Nanobody substitutions against a HesB/YadR/YfhF family protein

The target is a HesB/YadR/YfhF family protein from Sporolactobacillaceae, or possibly one domain of it. The site combines strand residues, several of them aromatic, with a loop and a helical patch of tryptophan and aspartates.

Target sequence: MFTVTKRAARFYKKEMELENGEAIRLFVRYGGKAGKNGFSVGVERSGKLDRHCDQTIIDGITFFADPDDRWFLDTVTLDADENLEDVVLTYAND

Starting nanobody: EVQLVESGGGLVQPGGSLRLSCAASGRISGDYLNGWFRQAPGKGRELVASISSDGSYIYYPDSVEGRFTISRDNAKRMVYLQMNSLRAEDTAVYYCAALVIDDGRVRFTYWGQGTQVTVSS

Here is the predicted structure of the unmutated complex.
């Protein structure tokens, strides 16, 4: 499953003004400037979870994703810098 | 509704070659890219090659770059993976896929059923 750090959760809480119990969907983007060979992580606020999603709760926020995106998202650690100014993505692929 | 069917898998010695083929049952509307993925036992699916629908952009991860070549023949609705200098760690089920792109995101993925590649002495 994808990995989200506590710093990333705090970053998105601030950035999107989220309360505990709210949710963020992770998804695969293609064609952006940043990312790995055209692929990157997309993030959006969402109020509804599918029953068949991958999910984890970090710092009171639910992060979830479609299992069809595991090929990319399972390699990703979603983090943030120490100043909570930017997202930091780390990939675990060979 | 599009179905993808892989063929060309089999048993091969280390250092050998295989060519995988992927046939699509129909046209995919909109923007998409084709990919070859592999899954070794107990591991997740790993992208090993992708190609845009017009062939203008091709990607390989470091683990296969220089050994694998993806290509396409749009008239025949075929996508190919030429695998050279095969190693034991390339042993996996290989899947053809089509990743449908909308508004800069992968909206969904068509998957084939997979074809087994075994590299063994």
């Amino acid at each position: 499953m994808f990995t989200v750090t506590k710093r990333a959760a705090r970053f998105y809480k601030k950035e999107m003004e989220l309360e505990n119990g709210e949710a963020i969907r992770l998804f695969v983007r293609y064609g952006g400037k940043a990312g790995k060979n055209g692929f990157s992580v997309g993030v959006e606020r969402s109020g509804k979870l599918d029953r068949h999603c991958d999910q984890t709760i970090i710092d009171g926020i639910t992060f979830f994703a479609d299992p069809d995106d595991r090929w990319f998202l399972d390699t990703v650690t979603l983090d943030a810098d120490e100043n909570l100014e930017d997202v930091v993505l780390t990939y675990a692929n060979d | 509704e599009v179905q993808l069917v892989e063929s060309g898998g089999g048993l091969v010695q280390p250092g050998g070659s295989l060519r995988l083929s992927c046939a699509a049952s129909g046209r995919i509307s909109g923007d998409y890219l084709n990919g070859w993925f592999r899954q070794a036992p107990g591991k997740g699916r790993e992208l090993v090659a992708s190609i845009s629908s017009d062939g203008s952009y091709i990607y390989y991860p470091d683990s296969v770059e220089g050994r694998f070549t993806i290509s396409r023949d749009n008239a025949k609705r075929m996508v190919y993976l030429q695998m050279n200098s095969l190693r034991a760690e390339d042993t996996a089920v290989y899947y053809c896929a089509a990743l449908v792109i909308d508004d800069g995101r992968v909206r969904f993925t068509y998957w084939g059923q997979g074809t087994q590649v075994t590299v063994s002495s």

Numbering runs sequentially along each chain, without an antibody scheme. All structures here are computed, and every verdict on binding is a prediction drawn from the modelled interface rather than a measurement.

At the start, the binder's CDR3 makes main-chain hydrogen bonds from Gly104 to target Tyr30 and from Val106 to target Val28. Binder Leu33 and Leu99 cover target Phe39, while framework Phe37, Leu47 and Trp111 gather around target Trp71. Each mutant is made from the baseline, the best design so far, and compared with it.

1. The Asp103→Gly + Val106→Gly mutant is likely to bind far less avidly than the starting baseline. In CDR3, Asp103 only grazes target Arg29, whereas Val106 rests against target Val28 and Phe39. The mutant cannot be placed reliably, so its contacts are unknown, but two new glycines may loosen the loop as well as remove hydrophobic surface.

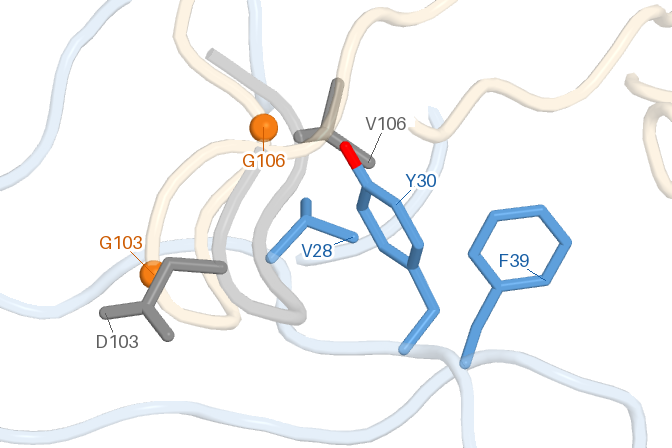
Asp103→Gly + Val106→Gly, with old side chains gray, new ones orange, and target Val28, Tyr30 and Phe39 blue. Only one of the repeated predictions is pictured each time, with dashes for its possible hydrogen bonds; the description keeps to bonds found in a majority of the models.

2. The predicted affinity of Asp103→Gly alone comes out even with the baseline. Losing the faint contact with target Arg29 seems harmless, which points to Val106→Gly, alone or in combination, as the trouble in the first mutant. The starting design stays.

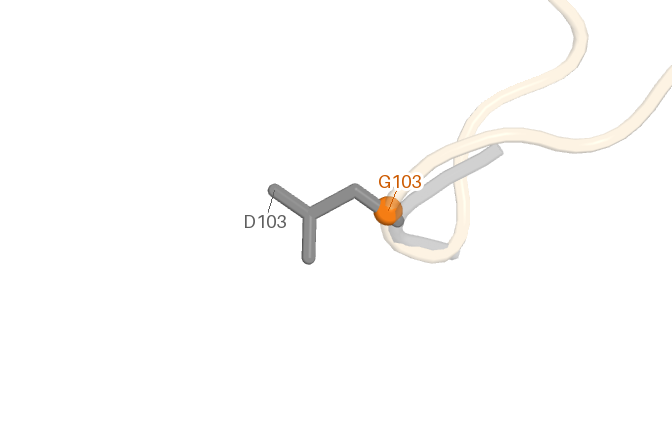
Asp103→Gly, with no target residue near enough to draw.

3. With Ser52→Thr + Tyr57→Glu, the binder is expected to bind more readily. In CDR2, Ser52 has no steady partner, but threonine, a methyl group larger, reaches target Tyr30. Tyr57 only brushes target Tyr30 and Asn37, while glutamate hydrogen-bonds to Tyr30. Binder Ile101 loses its packing against that ring. Neither substitution can be credited separately, and both enter the new baseline.

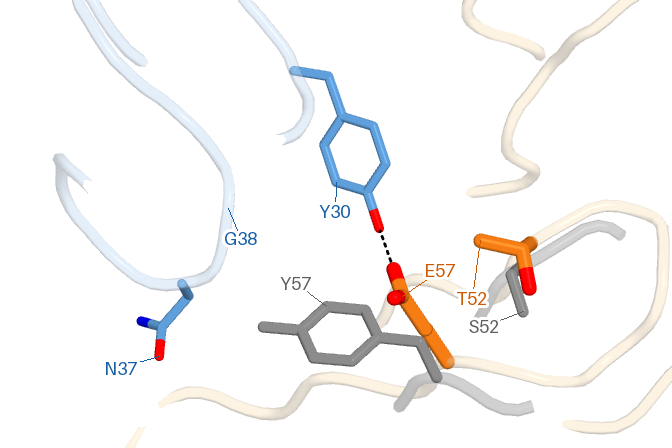
Ser52→Thr + Tyr57→Glu beside target Tyr30, Asn37 and Gly38.

4. On this background, Asp103→Gly is likely to bind about as well as the baseline. Asp103 now has a backbone hydrogen bond with target Arg29, which fades to a glancing contact with glycine. That bond apparently adds little, and the substitution is not kept.

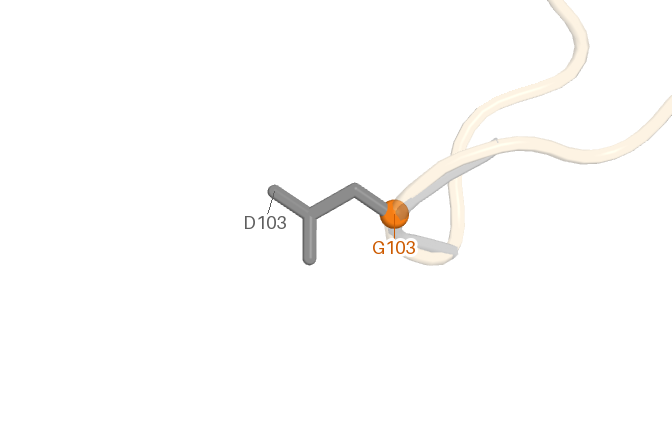
Asp103→Gly, without any target residue in drawing range.

5. The computed affinity of Arg105→Ile + Thr109→Arg comes out behind the baseline. In CDR3, isoleucine keeps Arg105's contact with target Phe27 and removes a positive charge near target Arg25, but gives up the salt bridge to target Glu44. Where Thr109 skims target Asp68, arginine forms salt bridges with Asp66, Asp68 and Asp69. The Glu44 bridge may be worth more than these, though the two effects cannot be separated. Both substitutions are dropped.

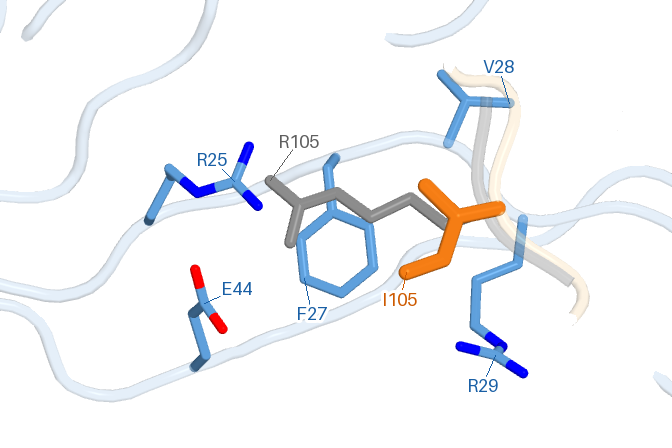
Arg105→Ile among target Arg25, Phe27 and Glu44.

6. With Thr109→Tyr, the binder is predicted to engage the target more readily. Threonine hardly reaches target Asp68; tyrosine lies against target Asp68 and Trp71 and hydrogen-bonds to Asp69 and Trp71. A ring with a polar tip seems well matched to this aromatic, acidic helical patch. This mutant becomes the baseline.

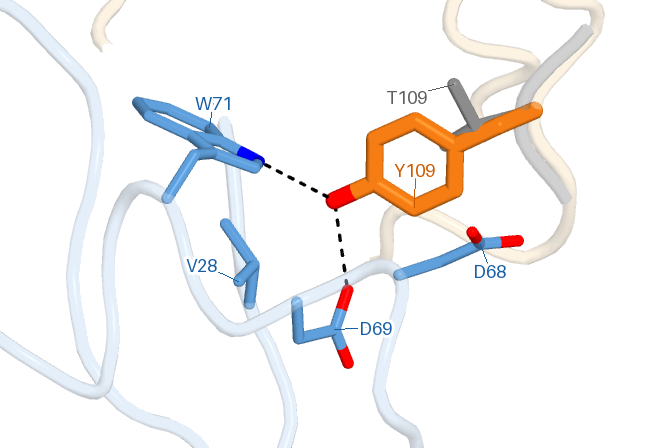
Thr109→Tyr beside target Asp68, Asp69 and Trp71.

7. The Leu33→Trp + Arg105→Met mutant is likely to bind far less avidly than the baseline. In CDR1, tryptophan meets target Tyr30 and Phe39 as leucine does, while methionine keeps target Phe27 but cannot pair with Glu44. Binder Thr52 also leaves target Tyr30, and binder Trp111 loses a hydrogen bond the baseline makes to target Asp68. Crowding, the missing charge or both could be responsible, and neither substitution is kept.

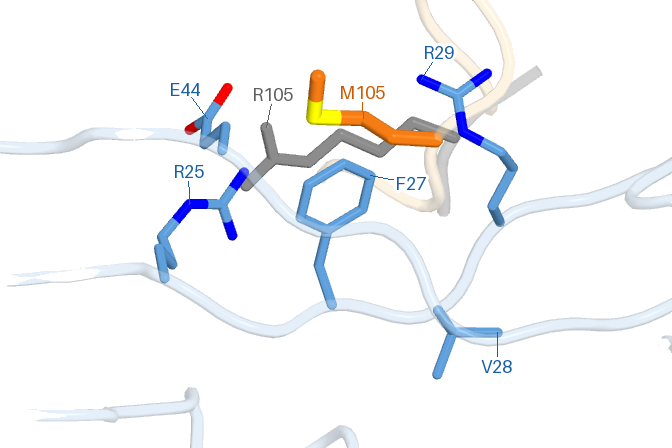
Arg105→Met among target Arg25, Phe27 and Glu44.

8. The modelled affinity of Tyr109→Val comes out far behind the baseline. Valine still touches target Trp71, but the hydrogen bonds to the helical patch disappear, presumably for want of reach and a hydroxyl. CDR2 also loses its hold on target Tyr30, and new hydrophobic contacts elsewhere in CDR3 do not compensate.

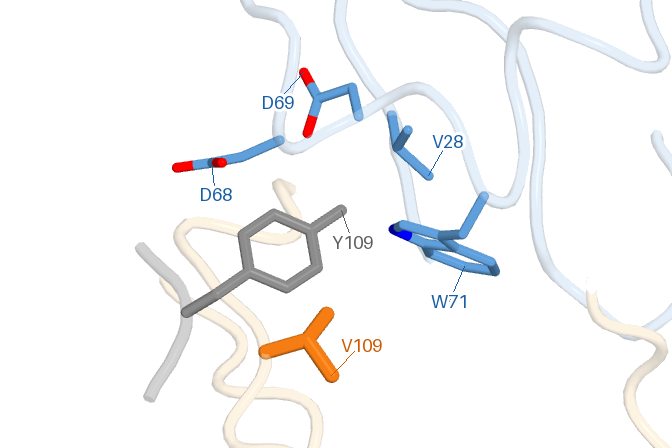
Tyr109→Val beside target Asp68, Asp69 and Trp71.

9. With Tyr59→Phe + Gly104→Arg, the binder is expected to bind as before. In CDR2, phenylalanine stays against target Asn37 but lacks tyrosine's hydrogen bond to it. Arg104 preserves glycine's bond to target Tyr30, which needs only main-chain atoms. The pair is tolerated but not carried forward.

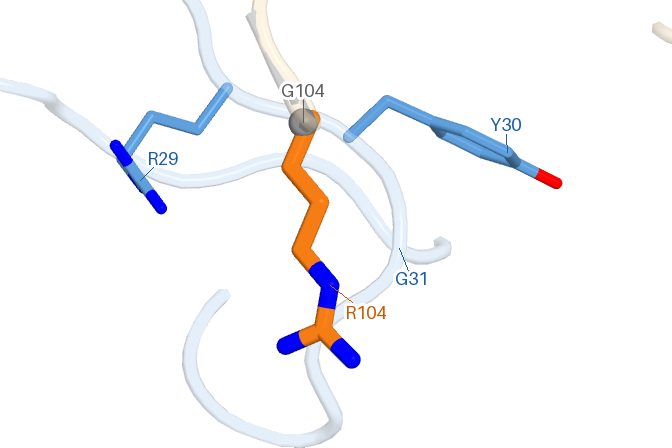
Gly104→Arg alongside target Arg29, Tyr30 and Gly31.

10. The Ile101→Ala + Tyr109→Ser mutant is likely to bind far less avidly than the baseline. Alanine gives up only a marginal CDR3 contact with target Tyr30, whereas serine loses everything tyrosine does at target Asp68, Asp69 and Trp71. Binder Trp111's bond to Asp68 goes too. Given the valine result, position 109 is the likelier cause, suggesting that a hydroxyl without reach is insufficient.

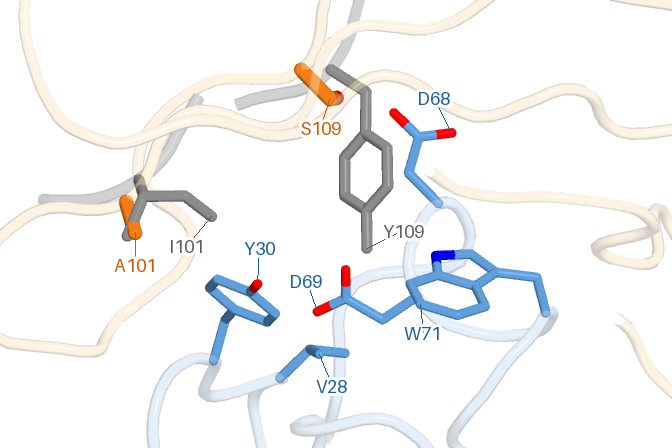
Ile101→Ala + Tyr109→Ser with target Tyr30, Asp68, Asp69 and Trp71.

11. Set against the baseline, the predicted affinity of Tyr109→Trp falls far behind. Tryptophan finds no stable contact in place of tyrosine's grip on the helical patch. Binder Leu99 also parts from target Phe39, and binder Trp111 loses its bond to target Asp68. Aromatic character alone seems inadequate: the indole lacks the hydroxyl and may be too bulky.

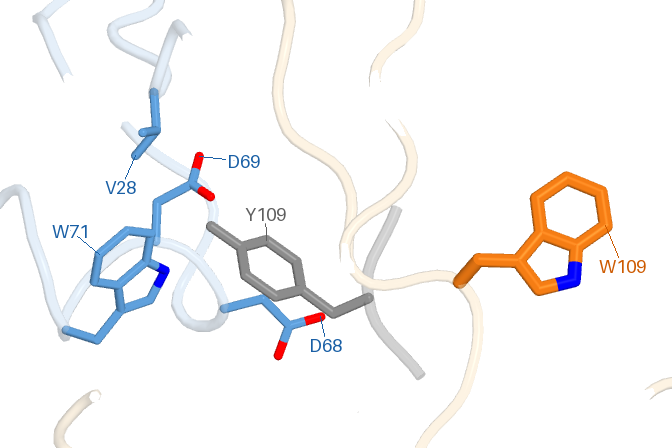
Tyr109→Trp beside target Asp68, Asp69 and Trp71.

12. With Leu99→Phe, the binder is predicted to bind less readily. This CDR3 leucine sits against target Phe39, and phenylalanine reaches target Trp71 as well, but binder Trp111 loses its bond to target Asp68. The larger ring may disturb the neighbouring fit by more than its extra contact repays.

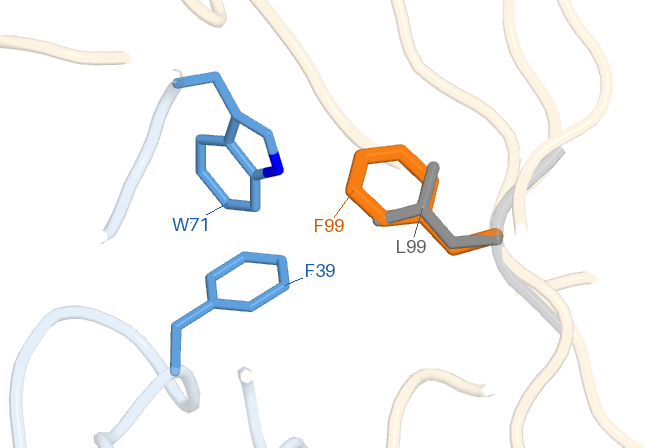
Leu99→Phe near target Phe39 and Trp71.

13. The Ile101→Lys mutant is likely to bind about as well as the baseline. Lysine lies against target Tyr30, which isoleucine only grazes, probably using the hydrocarbon part of its side chain. The fuller contact brings no evident benefit, so isoleucine stays.

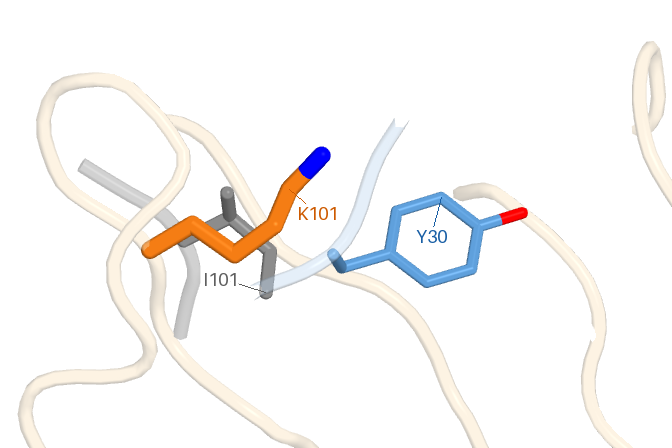
Ile101→Lys near target Tyr30.

14. The computed affinity of Glu57→Ala comes out even with the baseline. The hydrogen bond to target Tyr30 gives way to a slight touch, while binder Ile101 settles against that ring. The bond seems dispensable or replaceable, although Glu57 remains in the baseline.

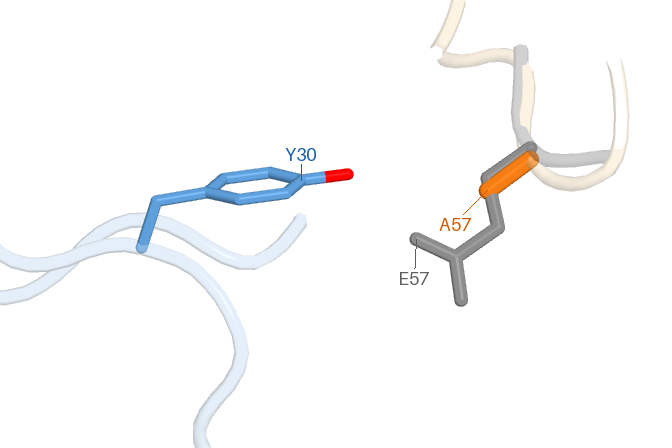
Glu57→Ala near target Tyr30.

15. With Ile101→Val, the binder is expected to bind as before. Both branched side chains just brush target Tyr30, so trimming a carbon probably removes little from the interface. The baseline is unchanged.

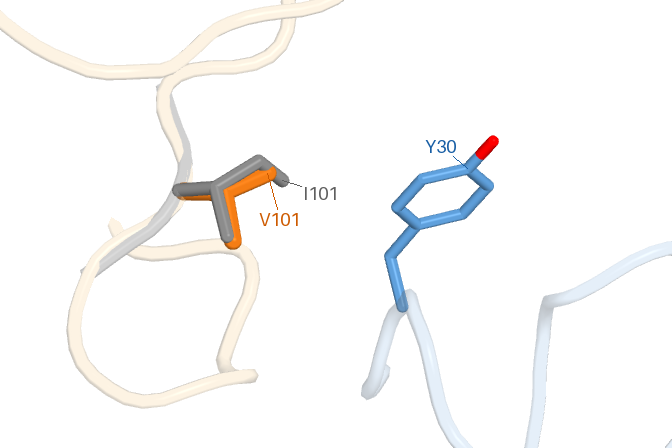
Ile101→Val near target Tyr30.

16. The Thr52→Ser + Val106→Trp mutant is likely to bind far less avidly than the baseline. Serine loses threonine's contact with target Tyr30. Tryptophan touches target Val28 and Tyr30 but lacks valine's main-chain bond to Val28, and binder Leu99 leaves target Phe39. A bulky residue may pry CDR3 off the strand, though the serine could share the blame.

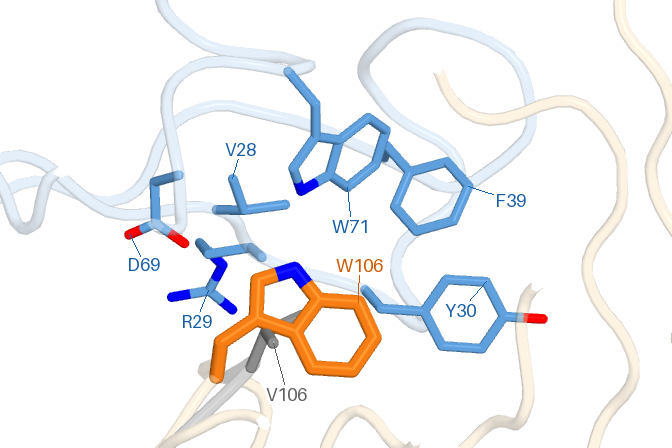
Val106→Trp among target Val28, Tyr30, Phe39 and Trp71.

17. The modelled affinity of Gly104→Thr + Val106→Asp comes out behind the baseline. Neither new residue holds the target, so the main-chain bonds to target Tyr30 and Val28 vanish, and binder Arg107 replaces Arg105 against target Phe27. The loop appears to shift, perhaps because aspartate suits a hydrophobic spot poorly or because branched threonine strains the backbone.

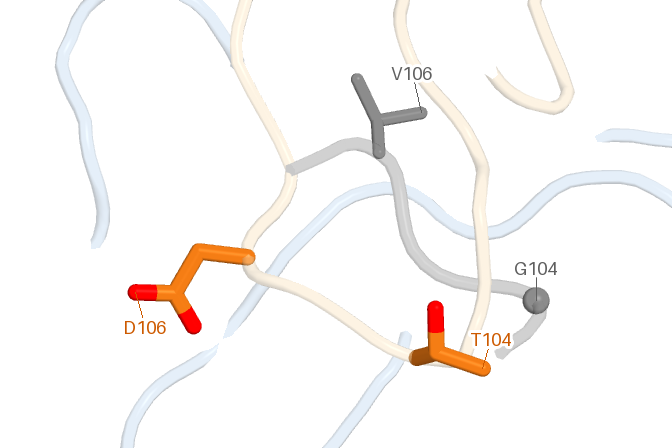
Gly104→Thr + Val106→Asp, with the old binder laid onto the new pose and no target residue near enough to draw.

18. With Thr52→Leu, the binder is predicted to bind much as before. Leucine meets target Tyr30 more lightly than threonine does, while binder Ile101 gains contact there, possibly compensating. The substitution is not kept.

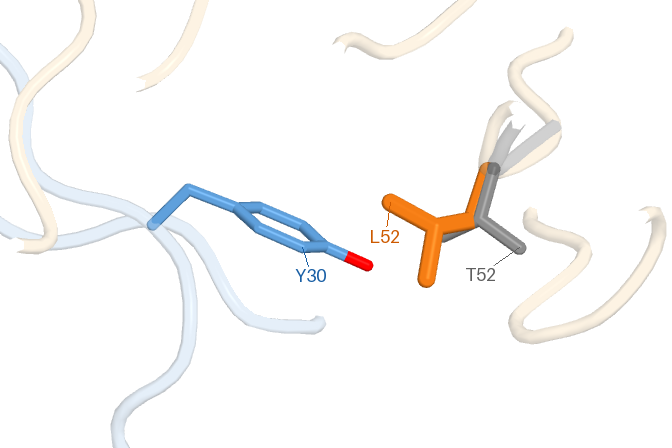
Thr52→Leu near target Tyr30.

The best design is mutant 6, carrying Ser52→Thr + Tyr57→Glu + Thr109→Tyr. Its interface is confidently modelled, and it is predicted to bind far better than the start.

Final nanobody: EVQLVESGGGLVQPGGSLRLSCAASGRISGDYLNGWFRQAPGKGRELVASITSDGSEIYYPDSVEGRFTISRDNAKRMVYLQMNSLRAEDTAVYYCAALVIDDGRVRFYYWGQGTQVTVSS

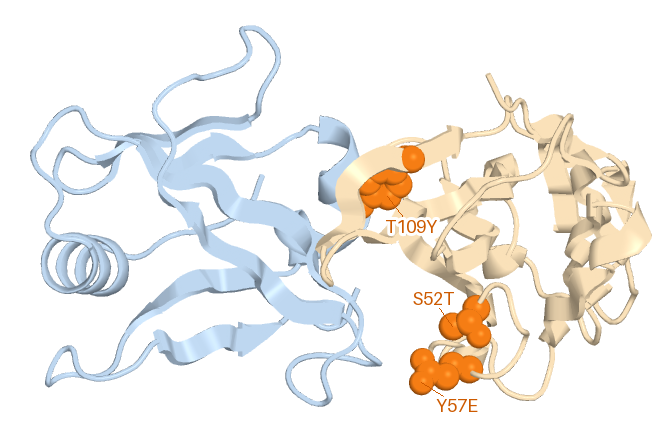
The final complex, with the target pale blue, the binder pale orange and the side chains changed from the start as orange spheres.

The predictions most clearly favor tyrosine at binder position 109, where it both covers and hydrogen-bonds to the target's Asp68, Asp69 and Trp71 patch; valine and tryptophan are poor replacements. They also favor a CDR3 paired with the target strand at Val28 and Tyr30, with compact, hydrophobic valine at binder position 106. Binder Arg105, bridging to target Glu44, looks worth keeping, although the evidence at both 105 and 106 comes from double mutants.

Around target Phe39, the models prefer binder Leu99 to phenylalanine and give no support to enlarging Leu33. Near target Tyr30, they favor binder Thr52 with Glu57 over the starting pair, though each can be replaced singly. Binder positions 101 and 103 are permissive. The things to avoid are substitutions that break the main-chain pairing and added bulk that buys a new contact at the expense of existing hydrogen bonds.